Q: How does a binder grip a small hydrophobic patch surrounded by negative charge? That is the problem posed by this site on an acyl carrier protein from Actinomycetes.

The target sequence is: MTDTFDAVVELLSSRFDIEPENVTMTATFDDIDLDSLSQIELGTAIKKKFGVEISDDDLAAMSTIGDVVDSLADKLAGAGVTS

The starting minibinder is: SSPAARRAHRRRLELLESVIRLLGRLLDREIARRARRGASGESLRELRRAIEALIGQIKALLQIMKSDPNADVPEVARQAKIPVRQIDALLRAQ

A: It has to cover the patch while accommodating carboxylates that are costly to strip of water. The binder lays helices 1 and 3 over the target's Leu37 and Ile40, with polar side chains facing the acidic rim. All structures here, and all verdicts on binding, are computed rather than measured. Each mutant is compared with the reference, the best design so far.

Q: Binder Val19, in helix 1, rests against the target's Leu37 and Ile40. Does Val19 to Met compromise recognition?

A: Yes, predicted recognition is severely compromised, and no reliable bound arrangement emerges. The longer methionine probably cannot fit where the compact valine sits.

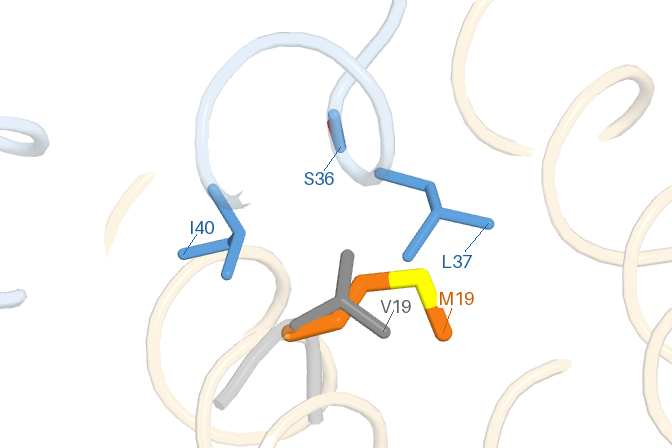
Val19 to Met near target Ser36, Leu37 and Ile40, with the old side chain gray, the new one orange and target residues blue. The close-ups each come from a single predicted structure, whose polar contacts are dashed; only those that persist from model to model count as bonds in the text.

Q: Binder Val84, in helix 3, touches the target's Asp35, Ser36 and Leu37. Does the Val84 to Pro mutant bind less well than the reference?

A: Yes, far less well in the prediction, which cannot place the binder with confidence. Proline lacks a backbone amide hydrogen and may distort the helix where it meets the target.

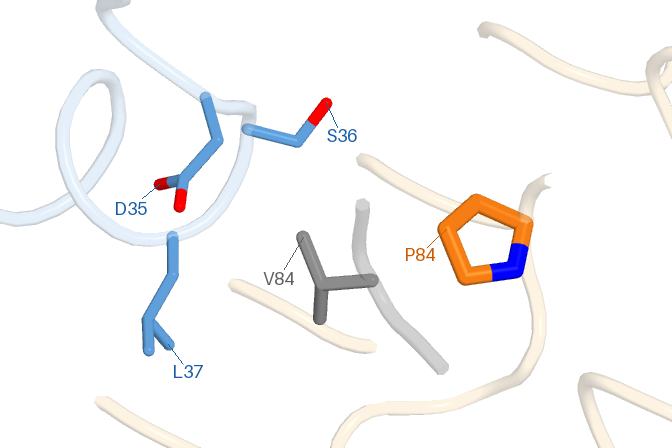
Val84 to Pro, laid onto the reference pose, beside target Asp35, Ser36 and Leu37.

Q: Next door, binder Arg85 forms salt bridges with the target's Asp33 and Asp35. Does Arg85 to Asp hurt binding?

A: Yes, it is predicted to hurt badly, leaving the docking uncertain. A carboxylate facing these aspartates probably turns attraction into repulsion.

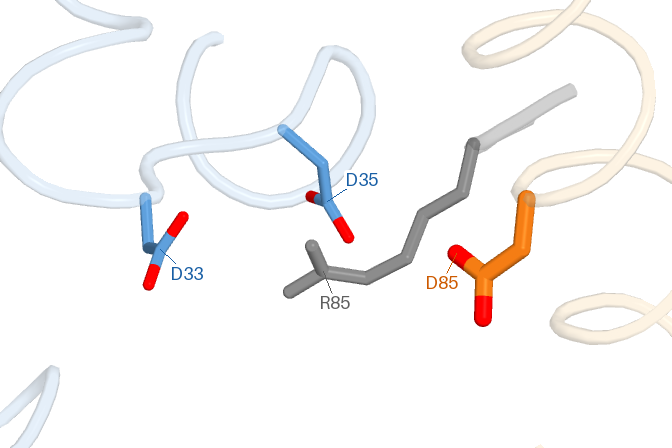
Arg85 to Asp, with target Asp33 and Asp35.

Q: Binder Arg21, in helix 1, makes a salt bridge to the target's Asp56. What would you anticipate from Arg21 to Asn?

A: An improvement in predicted binding, so this mutant becomes the reference. Asn21 lies against Asp56 and hydrogen-bonds to it. A short side chain may lose less freedom on binding than arginine, offsetting the missing charge.

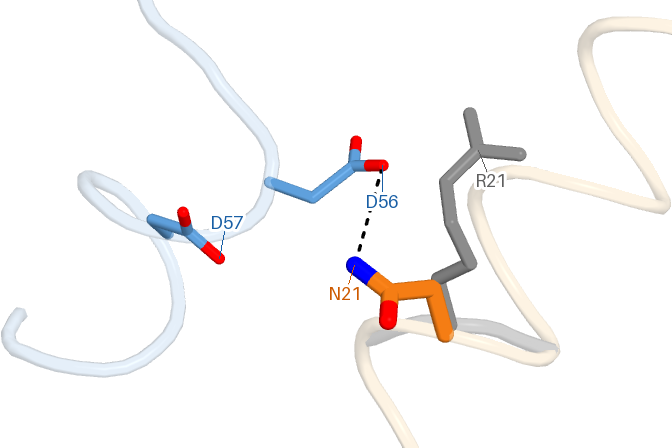
Arg21 to Asn, with target Asp56 and Asp57.

Q: Binder Arg11, in helix 1, only grazes the target's Thr44. Would the Arg11 to Glu mutant bind less well than the reference?

A: No, it is expected to bind better, and the mutation is kept. Glu11 forms a salt bridge with the target's Lys48, the likely source of the gain. Even on an acidic target, the local partner can be positive.

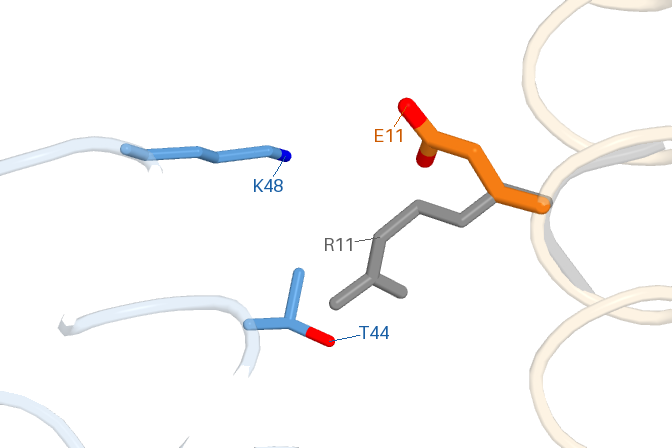
Arg11 to Glu, with target Thr44 and Lys48.

Q: Binder Arg85 now pairs with target Asp35. Binder Asp88, in helix 3, sits against that same like-charged residue and hydrogen-bonds to target Ser36, while binder Arg92, in a loop, pairs with target Asp30. Do Arg85 to Lys, Asp88 to Gly and Arg92 to His together compromise recognition?

A: Yes, modelled recognition falls sharply, with no dependable complex. Several polar links may weaken at once, and glycine may loosen the helix, but this mutant cannot apportion the blame.

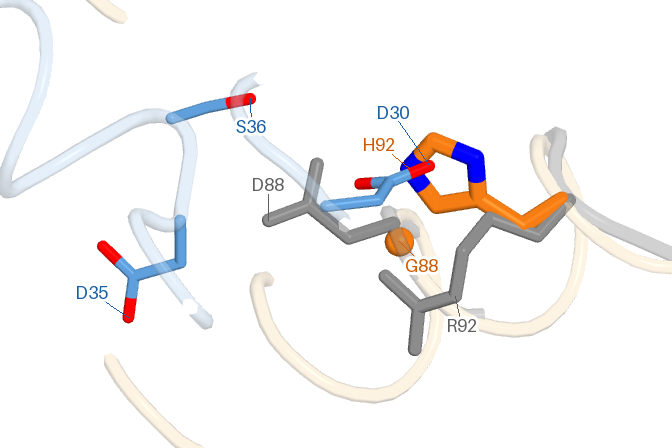
Asp88 to Gly and Arg92 to His, laid onto the reference pose, with target Asp30, Asp35 and Ser36.

Q: Take binder Arg92 alone, with its salt bridge to target Asp30. Does the Arg92 to Ala mutant bind less well?

A: Yes, much less well by computation. Alanine scarcely reaches Asp30, which suggests that a contact at this edge matters.

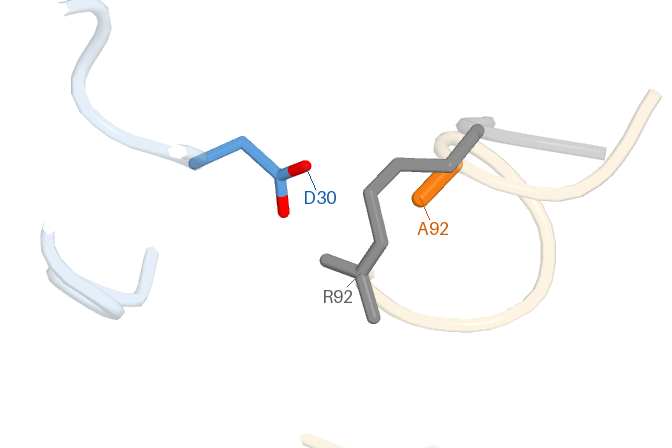
Arg92 to Ala, with target Asp30.

Q: Binder Ala77, in helix 3, has no consistent contact with the target. Does Ala77 to Arg hurt binding?

A: No, it is predicted to help, and it joins the reference. Arg77 reaches the target's Glu41 and forms a salt bridge, while binder Arg85 regains its bridge to Asp33 and its packing against Asp35. The added positive charge probably suits the acidic rim.

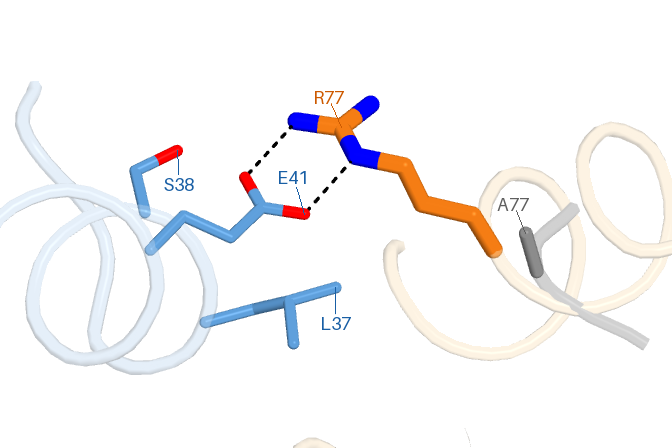
Ala77 to Arg, with target Leu37, Ser38 and Glu41.

Q: Binder Arg29, in helix 1, hydrogen-bonds to the backbone of the target's Ala60. What would you expect from Arg29 to Leu?

A: A steep decline in predicted binding. Leucine only brushes Ala60 and cannot supply that hydrogen bond, the likely cause. Nearby, binder Arg25 gains packing against target Asp57, but binder Ser18 and Asn21 lose theirs against Asp56, and Asn21 loses a hydrogen bond to Asp57.

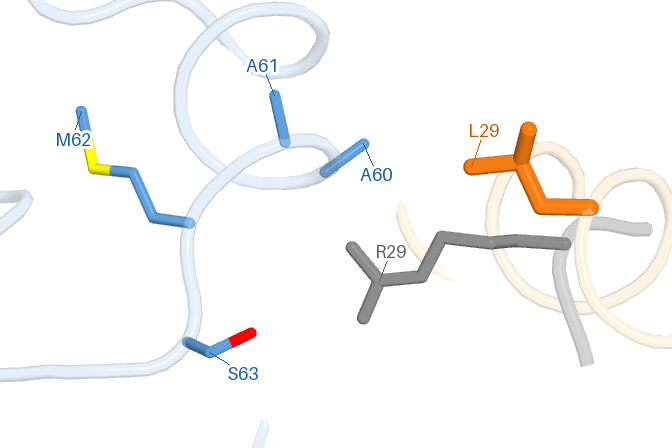
Arg29 to Leu, with target Ala60, Ala61, Met62 and Ser63.

Q: Binder Arg92 still pairs with target Asp30. Would the Arg92 to Asn mutant bind less well than the reference?

A: No, about as well in the model, so the reference stays. Asn92 touches Asp30 and hydrogen-bonds to it, though binder Arg77 loses its packing against Glu41. Set beside the alanine mutant, made on an earlier reference, this suggests that a polar contact can suffice here without a charge.

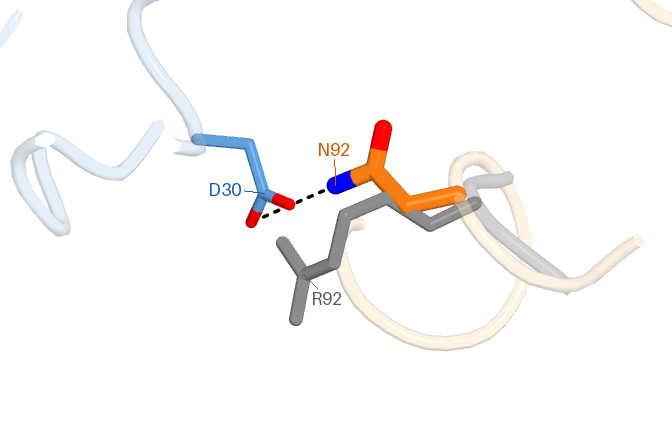
Arg92 to Asn, with target Asp30.

Q: Binder Ser18, in helix 1, lies against the target's Ile40 and Asp56. Does Ser18 to Phe compromise recognition?

A: Yes, predicted recognition suffers greatly, and the binder finds no convincing placement. The ring is probably too bulky for the gap.

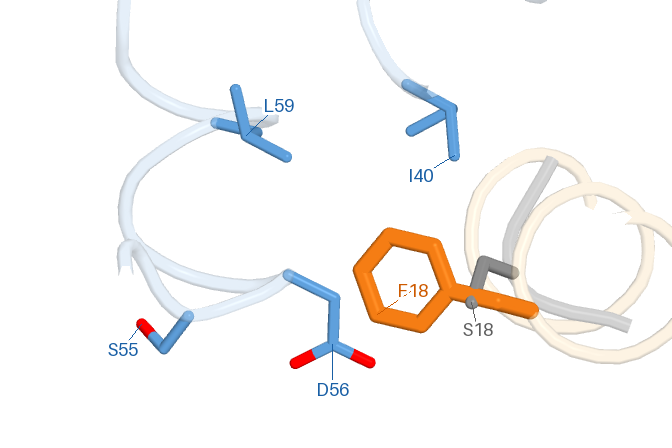
Ser18 to Phe, with target Ile40, Ser55, Asp56 and Leu59.

Q: Binder Asp88 hydrogen-bonds to both backbone and side chain of target Ser36, close to the negative Asp35. Does the Asp88 to Thr mutant bind less well?

A: Yes, far less well as modelled, with no trustworthy bound structure. Those hydrogen bonds seem to outweigh any repulsion, and threonine probably cannot reproduce them.

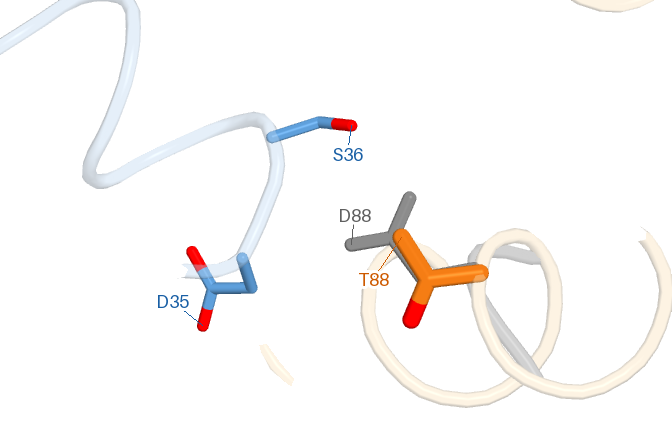
Asp88 to Thr, laid onto the reference pose, with target Asp35 and Ser36.

Q: Binder Leu26, in helix 1, contacts the target's Ala60. Does Leu26 to Lys hurt binding?

A: No, it helps predicted binding and is carried forward. Lys26 keeps the Ala60 contact and adds hydrogen bonds to target Ser36 and Gln39, so its hydrocarbon stem and amino tip probably both contribute. Neighbors shift too: binder Arg29 settles against Ala60 and Ala61, Arg25 moves its packing from Ala60 to Asp57, and Ser18 and Asn21 give up contacts with Asp56 and Asp57, respectively.

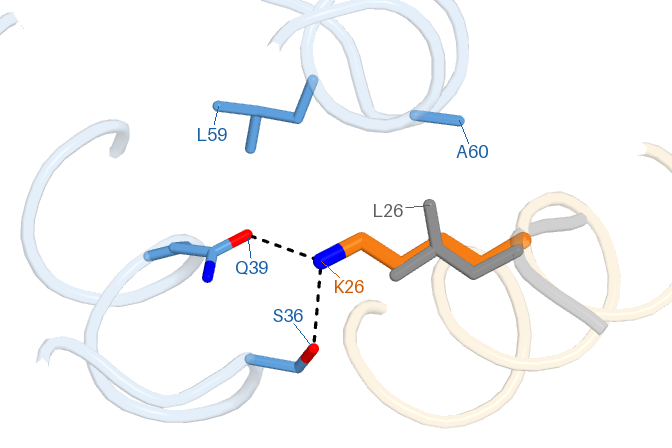
Leu26 to Lys, with target Ser36, Gln39, Leu59 and Ala60.

Q: In binder helix 1, Leu15 touches target Ile40 and Glu41, and Arg25 forms a salt bridge with target Asp57. Ile51, in binder helix 2, makes no lasting target contact. What would you anticipate from combining Leu15 to Ile, Arg25 to Leu and Ile51 to Val?

A: A predicted improvement, and all three enter the reference. Ile15 keeps the same partners, Val51 stays out of the interface, and Leu25 trades the salt bridge for packing against Asp56, Asp57 and Ala60. That broader contact may help, but no mutation can be credited alone.

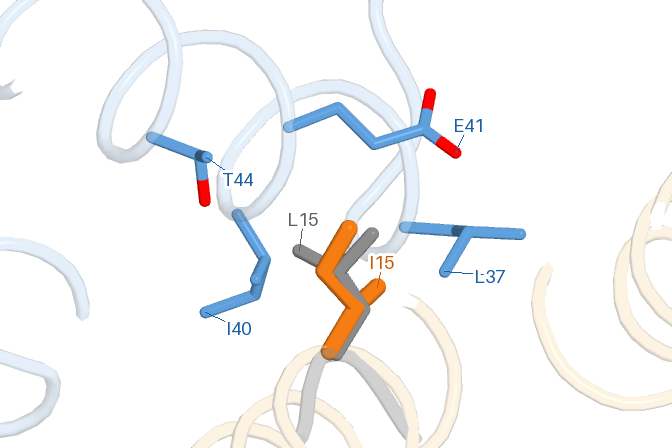
Leu15 to Ile, with target Leu37, Ile40, Glu41 and Thr44.

Q: Binder Glu11 pairs with target Lys48. Would the Glu11 to Asp mutant bind less well?

A: No, it is expected to bind about as well, and Glu11 stays. The salt bridge survives, so charge seems to matter more here than length.

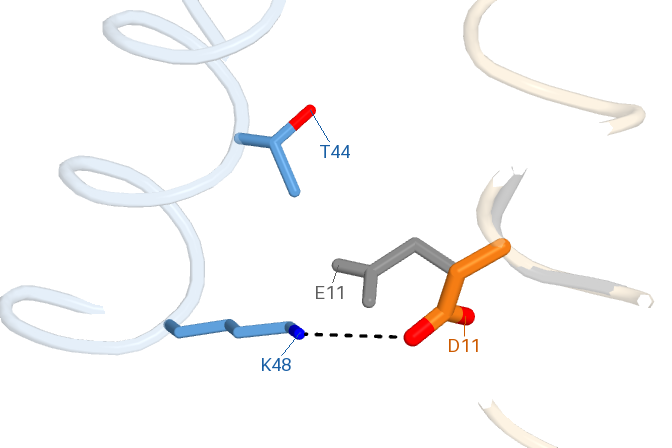
Glu11 to Asp, with target Thr44 and Lys48.

Q: Binder Leu23, in helix 1, leans on the target's Ser36. Does Leu23 to Val compromise recognition?

A: No, computed recognition is essentially unaffected, and the reference keeps leucine. Valine makes only glancing contact with Ser36, suggesting that this packing contributes little.

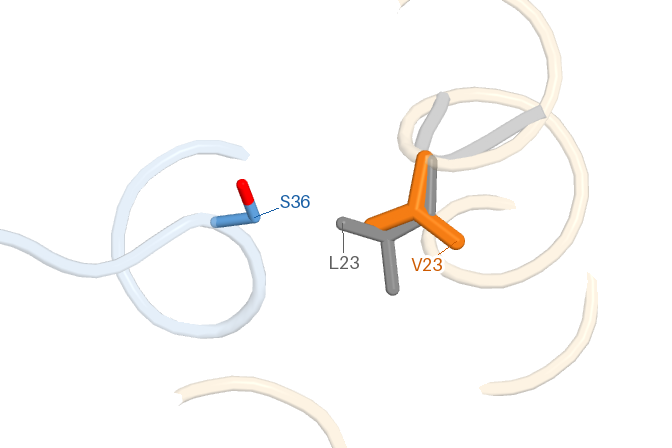
Leu23 to Val, with target Ser36.

Q: Binder Ser18 touches target Ile40, binder Val84 covers target Asp35, Ser36 and Leu37, and binder Arg85 bridges to target Asp33 and Asp35. Does a mutant with Ser18 to Ile, Val84 to His and Arg85 to Asn bind less well?

A: Yes, predicted binding is far weaker, with no well-defined complex. Crowding at 18 and 84 and lost charge at 85 are all plausible causes, but their effects cannot be separated.

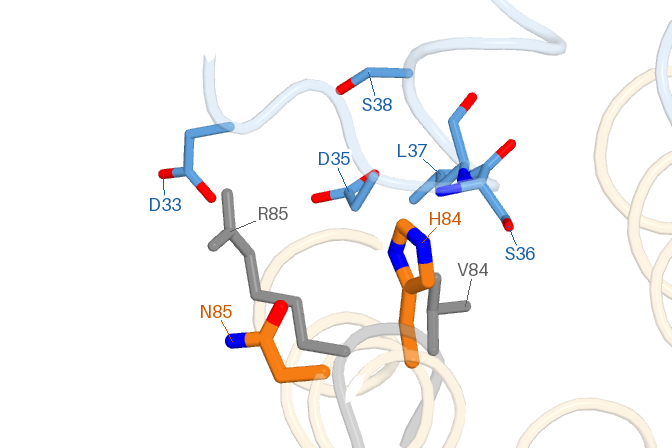
Val84 to His and Arg85 to Asn, laid onto the reference pose, with target Asp33, Asp35, Ser36, Leu37 and Ser38.

Q: Binder Leu22, in helix 1, nestles among the target's Ser36, Ile40, Leu59 and Ala60. Does Leu22 to Arg hurt binding?

A: Yes, modelled binding drops greatly. Arg22 hydrogen-bonds to target Gln39 and still touches Ile40, but leaves its other partners, while binder Asn21 and Leu25 lose contact with Asp56. This largely nonpolar spot probably accommodates a long, charged side chain poorly.

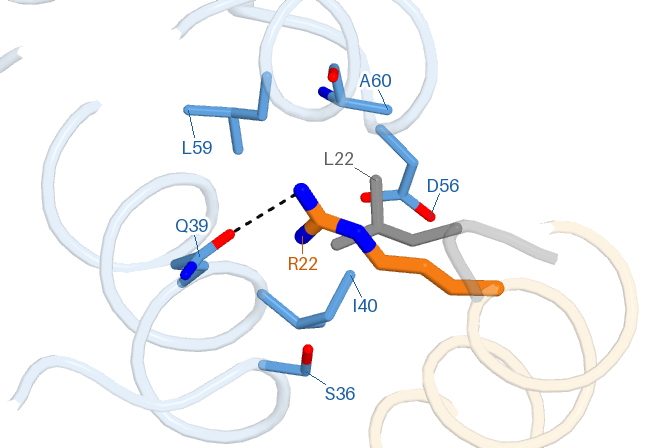
Leu22 to Arg, with target Ser36, Gln39, Ile40, Asp56, Leu59 and Ala60.

Q: Which design ranks best overall?

A: The one carrying Arg11 to Glu, Leu15 to Ile, Arg21 to Asn, Arg25 to Leu, Leu26 to Lys, Ile51 to Val and Ala77 to Arg. It is predicted to bind far better than the start, with a confidently modelled interface.

Its sequence is: SSPAARRAHRERLEILESVINLLGLKLDREIARRARRGASGESLRELRRAVEALIGQIKALLQIMKSDPNADVPEVRRQAKIPVRQIDALLRAQ

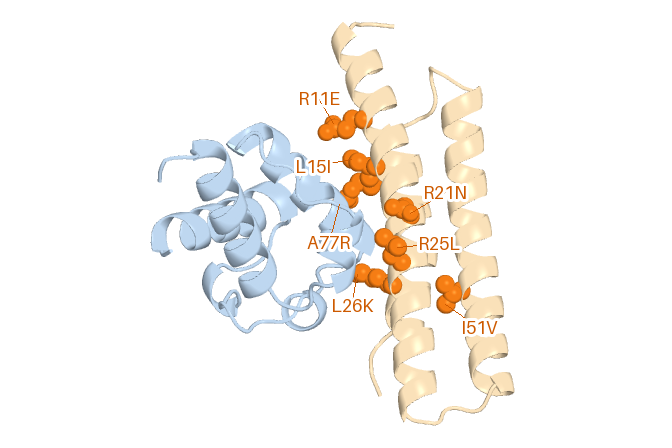
The whole final complex, with the target pale blue, the binder pale orange and side chains that differ from the start as orange spheres.

Q: What does this target want from a binder?

A: The predictions favor a closely fitted center: aliphatic side chains at binder positions 15, 19, 22 and 84, covering the target from Leu37 and Ile40 across to Leu59 and Ala60, with a small residue at 18.

Around it, they favor matching each local partner. Binder Arg12 and Arg77 meet target Glu41, binder Lys81 and Arg85 meet the aspartates around target Asp35, and an acid at binder position 11 meets Lys48. Hydrogen bonds run from binder Asp88 to Ser36, Lys26 to Ser36 and Gln39, Asn21 to Asp56, and Arg29 to the Ala60 backbone. At binder position 92, arginine or asparagine can engage Asp30.

They disfavor extra bulk at binder positions 18 and 19, arginine at 22, proline at 84, an acid at 85, and giving up the polar contacts at 29, 88 or 92.